# Binding a bulb-type lectin domain-containing protein

The target is a bulb-type lectin domain-containing protein from Branchiostoma floridae, or possibly one domain of it.

Target sequence: MLLPEDIAIDGNDNLWVVGTSVFVGDIVAKYSSYGQGLSTFEIPRDRFFGGIAVDHRNGHVIVTRRASNKVLIFQPDGSLIGVFGQKWAVSSTVAVNIDGNILMLMNGFVQVYNGTGQFLFSFAGPGGGHMNAMGICTDSSGHVLVADRQHKRVSMFTSSGQFVRHVVTGLKMVKFVAVGREGQLVVIDIGDRTVTVYPSY

Starting minibinder sequence: MSGDVLFYFAFFLLLRLDSNNSSLDVEEIREAARRILDFEEASARRARRRGDDDDSEDSLRVVVKGVMWRVRIVHSDPGRVTLVIR

All structures and binding effects described here are predicted by computer rather than measured in a laboratory.

## The binder's helices and pairing strand

Problem: Weaker or stronger than the starting baseline: the binder with F7V and V81L?

Solution: Much weaker, as predicted. In the binder's first helix, Val7 loses Phe7's contact with target Leu15. In its third strand, Leu81 lacks Val81's backbone hydrogen bond to target Val197. The binder shifts, and either mutation could be responsible.

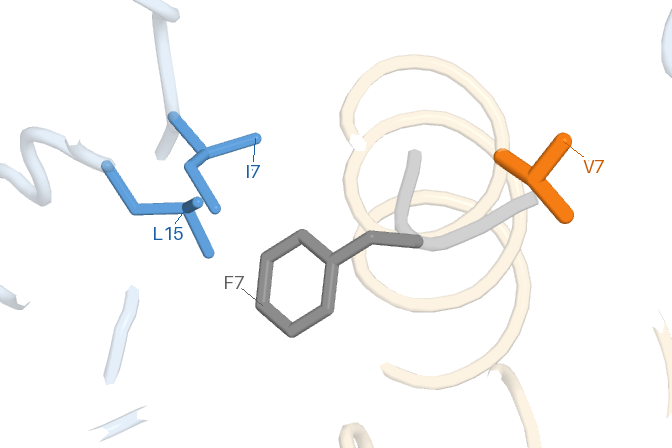
F7V beside target Ile7 and Leu15, with the old side chain gray, the new one orange and target residues blue. The close-ups each come from a single predicted structure, whose polar contacts are dashed; the text counts only contacts that most of the models share.

Problem: Might the variant with F9P and E27D be expected to bind more poorly?

Solution: Yes, poorer binding is expected. Binder position 9 trades target Val195 for Val186, while position 27, in the second helix, stops grazing target Gly35. Proline cannot donate a backbone hydrogen bond and may distort the first helix.

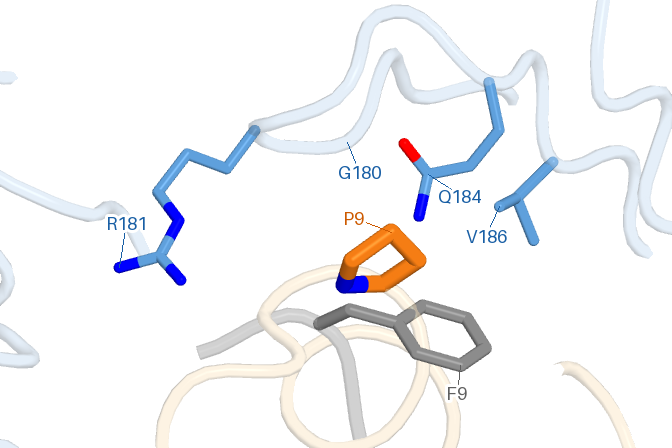
F9P near target Gly180, Arg181, Gln184 and Val186, with the old binder overlaid on the new pose.

Problem: Could F11L and I29Q give the binder a tighter hold?

Solution: No, a looser hold is predicted. The first helix's Phe11 rests against target Asp6 and Ile7, whereas Leu11 finds no lasting partner. Binder position 29 makes no stable contact either way. The missing ring may matter, though Gln29 could act indirectly.

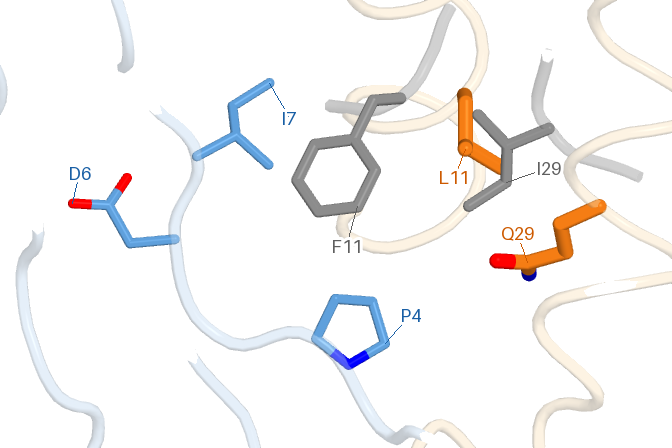
F11L and I29Q with target Pro4, Asp6 and Ile7.

Problem: State how D4S and E27D alter the interaction with the target.

Solution: The modelled interaction is essentially unaltered. Binder Ser4 gives up Asp4's packing against target Ile9 and Arg181, but also removes a negative charge near target Asp13, so the effects may cancel. Tolerance of E27D here points toward proline as the earlier culprit.

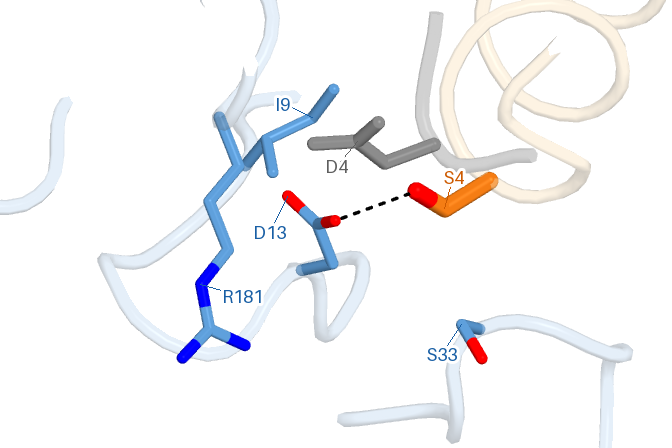
D4S among target Ile9, Asp13, Ser33 and Arg181.

Problem: Weaker or stronger: the binder with R30N and P78V?

Solution: Weaker, by prediction. The second helix's Arg30 hydrogen-bonds to the backbone of target Ser33 and lies against Gly35; the shorter Asn30 only brushes target Tyr34. Binder loop position 78 moves its faint contact from target Pro199 to Ser200. Losing arginine's reach is a plausible cause.

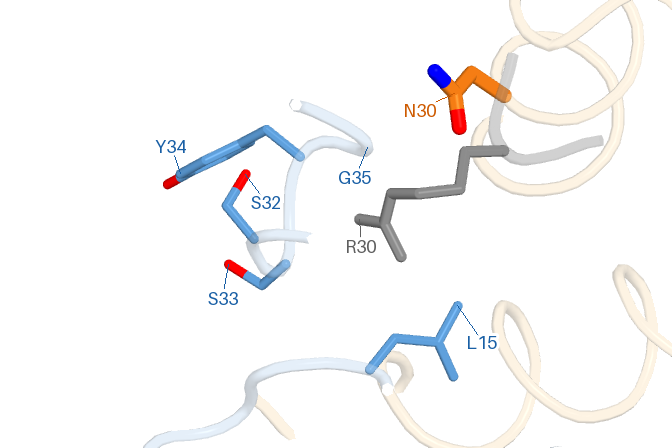
R30N near target Ser33, Tyr34 and Gly35.

Problem: Might the variant with Y8K and F9L be expected to bind more poorly?

Solution: No, predicted binding is similar. Binder Tyr8 contacts target Ile9 and Phe176; Lys8 keeps Ile9 and exchanges Phe176 for Ile7. Binder Leu9 retains target Val195 and adds Val186 and Ile188. Aliphatic carbons apparently can stand in for these rings.

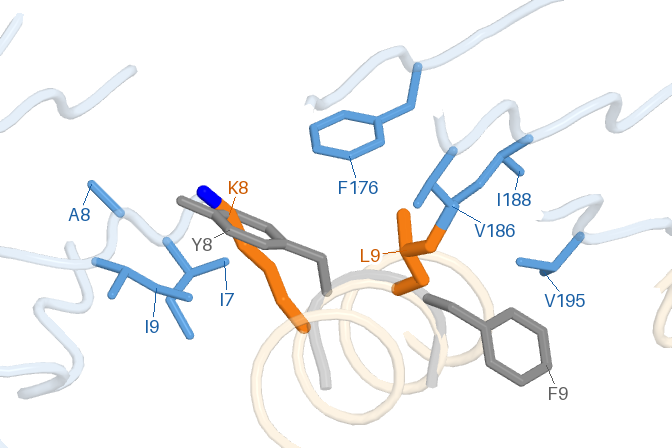
Y8K and F9L with target Ile7, Ile9, Phe176, Val186, Ile188 and Val195.

Problem: Could V5I and F11G tighten the binder's hold?

Solution: No, the computed hold is far looser. Binder Ile5 settles against target Ile9 and Gly180, whereas Val5 makes only glancing contacts, but Gly11 loses target Asp6 and Ile7. Glycine may also destabilize the helix. Both variants lacking Phe11 suffer, suggesting its ring matters, although neither isolates it.

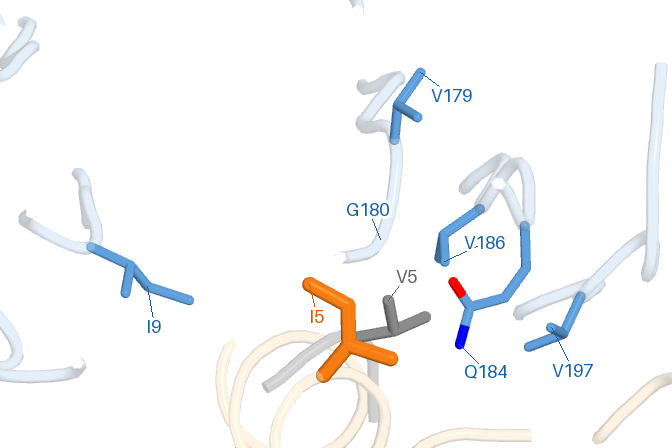
V5I near target Ile9, Gly180, Gln184, Val186 and Val197.

Problem: State how F9A and V81L alter the interaction.

Solution: They leave the predicted interaction about the same. Binder Ala9 loses Phe9's contact with target Val195, so that ring seems dispensable. Binder Leu81 keeps the backbone hydrogen bond to target Val197 this time, which casts suspicion on F7V in the first variant.

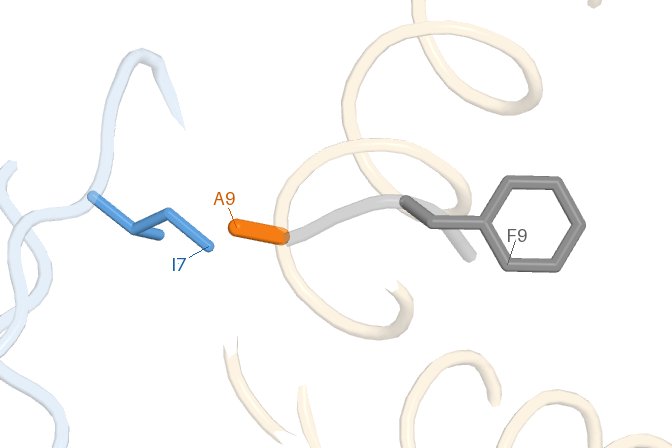
F9A and target Ile7, with the old binder overlaid on the new pose.

Problem: Weaker or stronger: the binder with Y8R and L13F?

Solution: Neither, as modelled. Binder Arg8 keeps target Ile9, loses Phe176 and forms a salt bridge with Asp13, perhaps offset by repulsion from target Arg181. Further along the helix, Phe13 adds target Ile188 and Arg193 to Leu13's contact with Val195. New contacts need not bring a net gain.

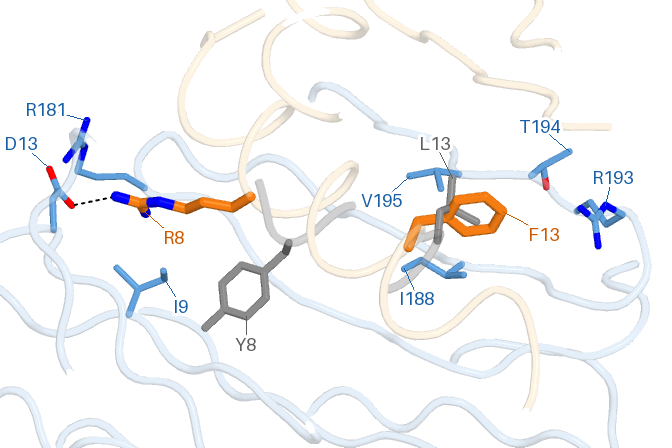
Y8R and L13F with target Ile9, Asp13, Arg181, Ile188, Arg193 and Val195.

Problem: Might the variant with R80M and T82V be expected to bind more poorly?

Solution: Yes, poorer binding is expected, in a different pose. On the binder's third strand, Met80 loses Arg80's packing against target Thr196 and Tyr198. Binder Val82 loses Thr82's contact with target Thr194 and its hydrogen bond to Thr196, which valine's side chain cannot make. The original pair may help align the strand.

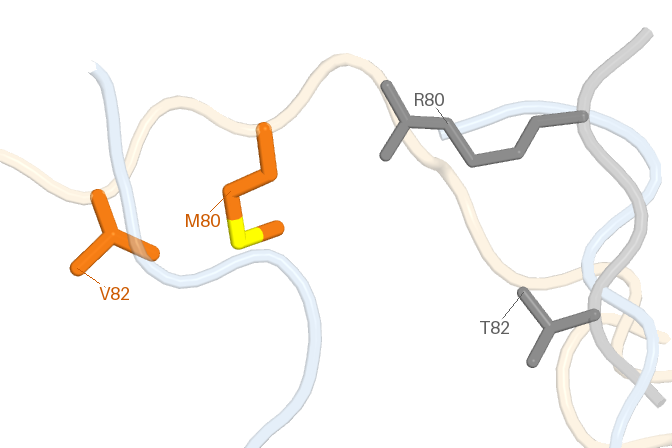
R80M and T82V, with the old binder overlaid on the new pose.

## The middle of the first helix

Problem: Could V5S and F12W give the binder a tighter hold?

Solution: No, the predicted hold stays similar. Binder Phe12 contacts target Asp6, Ile7, Phe176 and Ile188; the bulkier Trp12 meets Ile7 and Val17. Binder position 5 still only skims the surface. As the binder shifts, its Leu13 and Leu14 take over target Phe176 and Ile188, possibly compensating.

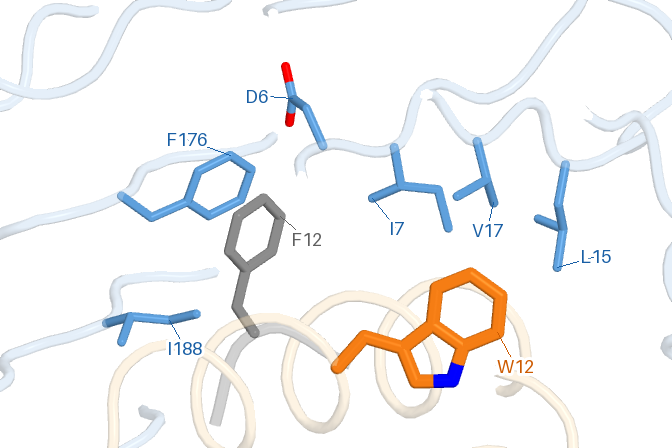
F12W among target Asp6, Ile7, Val17, Phe176 and Ile188.

Problem: State how F9A and L13W alter the interaction.

Solution: The predicted interaction is enhanced, and this variant becomes the baseline. Both positions leave target Val195. Binder Ala9 makes only light contacts, while Trp13 spreads across target Asp6, Phe176 and Ile188. Binder Val26 also gains a backbone hydrogen bond with target Leu2. Since F9A brings no gain alongside V81L, tryptophan's broad ring probably contributes, perhaps using room that alanine frees.

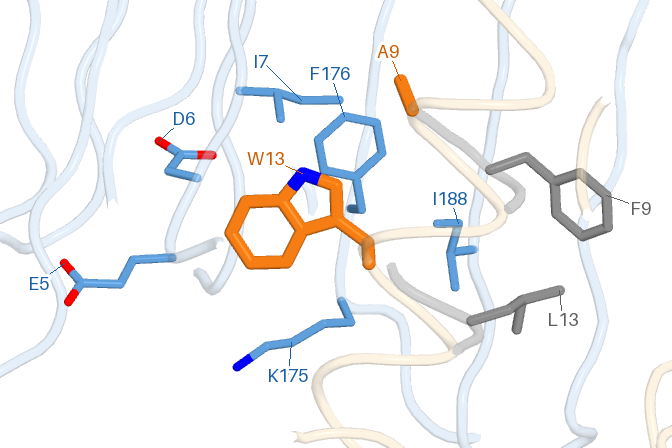
L13W and F9A near target Asp6, Ile7, Phe176 and Ile188, with the old binder overlaid on the new pose.

## The binder's N-terminus and loops

Problem: Weaker or stronger than this baseline: the binder with M1H and K65V?

Solution: Far weaker, by prediction. Binder Met1 nestles against target Ile9 and Gly180, but His1 has no stable contact. Binder loop position 65 has none before or after. Methionine's flexible, nonpolar chain may suit this patch, though K65V could affect the fold.

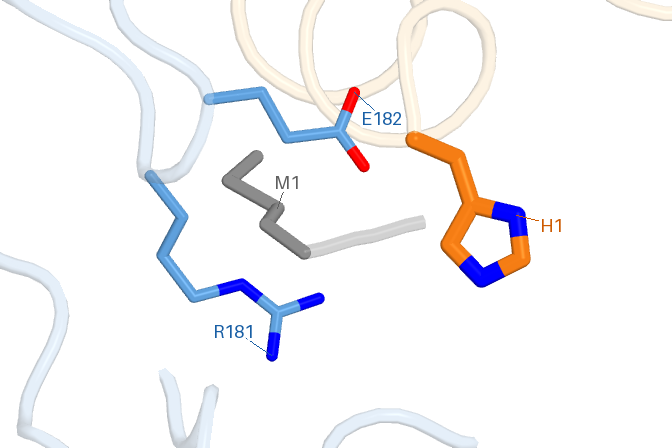
M1H near target Arg181 and Glu182, with the old binder overlaid on the new pose.

Problem: Might the variant with L24E and R80I be expected to bind more poorly?

Solution: Yes, poorer binding is expected. In a binder loop, charged Glu24 loses Leu24's light contacts with target Leu2, Leu3 and Pro4, and nearby binder Val26 loses its hydrogen bond to Leu2. Binder Ile80 keeps target Tyr198 but not Thr196. Either site could explain the decline.

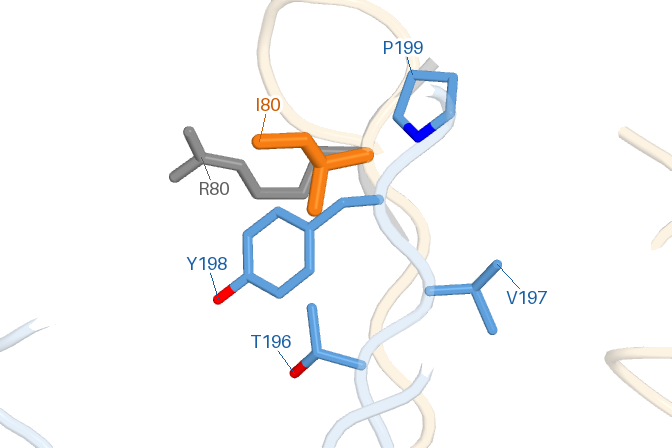
R80I beside target Thr196, Val197, Tyr198 and Pro199.

Problem: Could M1S and L6A tighten the binder's hold?

Solution: No, a much looser hold is computed. Binder Ser1 loses target Ile9 and Gly180, and binder Ala6 loses Leu6's contact with target Val186. These small side chains probably leave nonpolar surface uncovered. Both variants replacing binder Met1 fare badly, though each carries another mutation.

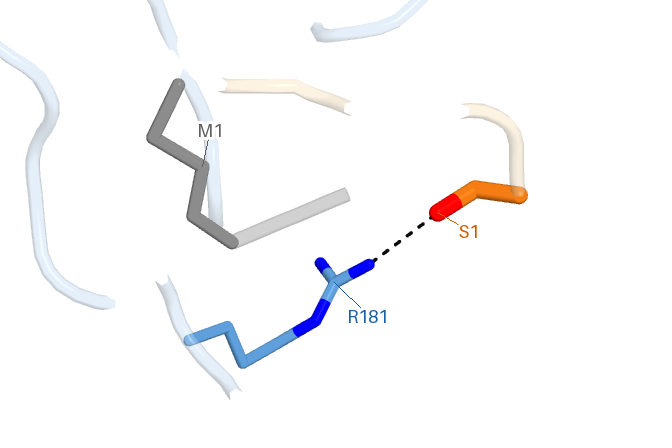
M1S near target Arg181, with the old binder overlaid on the new pose.

## The first helix and the strand's tip

Problem: State how F12Q and I85L alter the interaction.

Solution: The modelled interaction is enhanced, and both mutations join the baseline. Binder Phe12 lies along target Pro4 through Ile7; Gln12 contacts Ile7 and Phe176. Binder Leu85 keeps the backbone pairing with target Arg193 and trades an additional hydrogen bond to it for packing. Binder Trp13 gains a hydrogen bond to the backbone of target Thr194. The slimmer glutamine may let the helix settle, but neither mutation earns the credit alone.

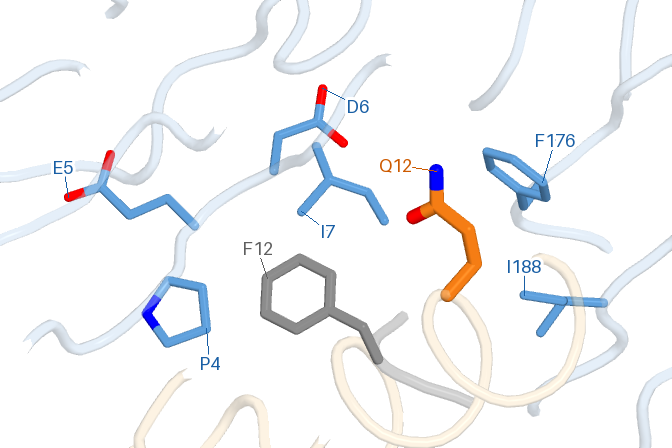
F12Q with target Pro4, Glu5, Asp6, Ile7, Phe176 and Ile188.

## The whole interface

The best design carries F9A, F12Q, L13W and I85L, and is predicted to bind far better than the start.

Final sequence: MSGDVLFYAAFQWLLRLDSNNSSLDVEEIREAARRILDFEEASARRARRRGDDDDSEDSLRVVVKGVMWRVRIVHSDPGRVTLVLR

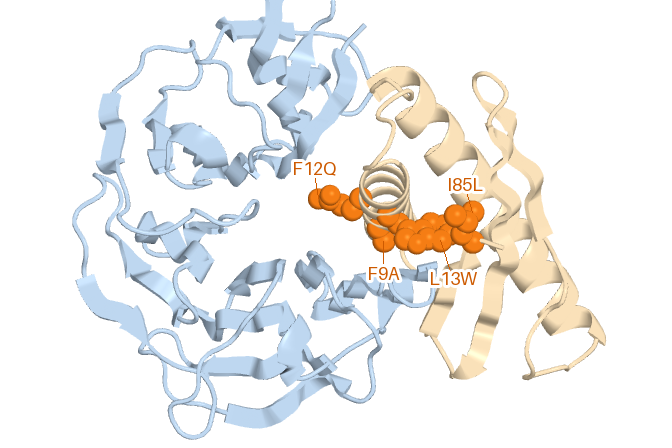
The final complex, with the target pale blue, the binder pale orange and mutated side chains as orange spheres.

The predictions favor a first helix that covers the target's nonpolar surface. Binder position 13 suits tryptophan, which ends up against target Ile188 and Arg193 through Val195, accompanied by small Ala9 and polar Gln12. Paired mutations suggest keeping the binder's hydrophobic Met1, Leu6, Phe7 and Phe11, while positions 4 and 8 appear more tolerant.

They also favor backbone pairing of binder residues 81, 83 and 85 with target Val197, Val195 and Arg193, supported by the binder's long Arg80, hydrogen-bonding Thr82 and nonpolar Leu85. In the second helix, Val26 holds target Leu2 and Arg30 reaches target Gly35. Changes to avoid, all inferred from paired mutations, are proline or glycine within the first helix, smaller hydrophobic anchors, a short side chain at position 30 and a negative charge at position 24.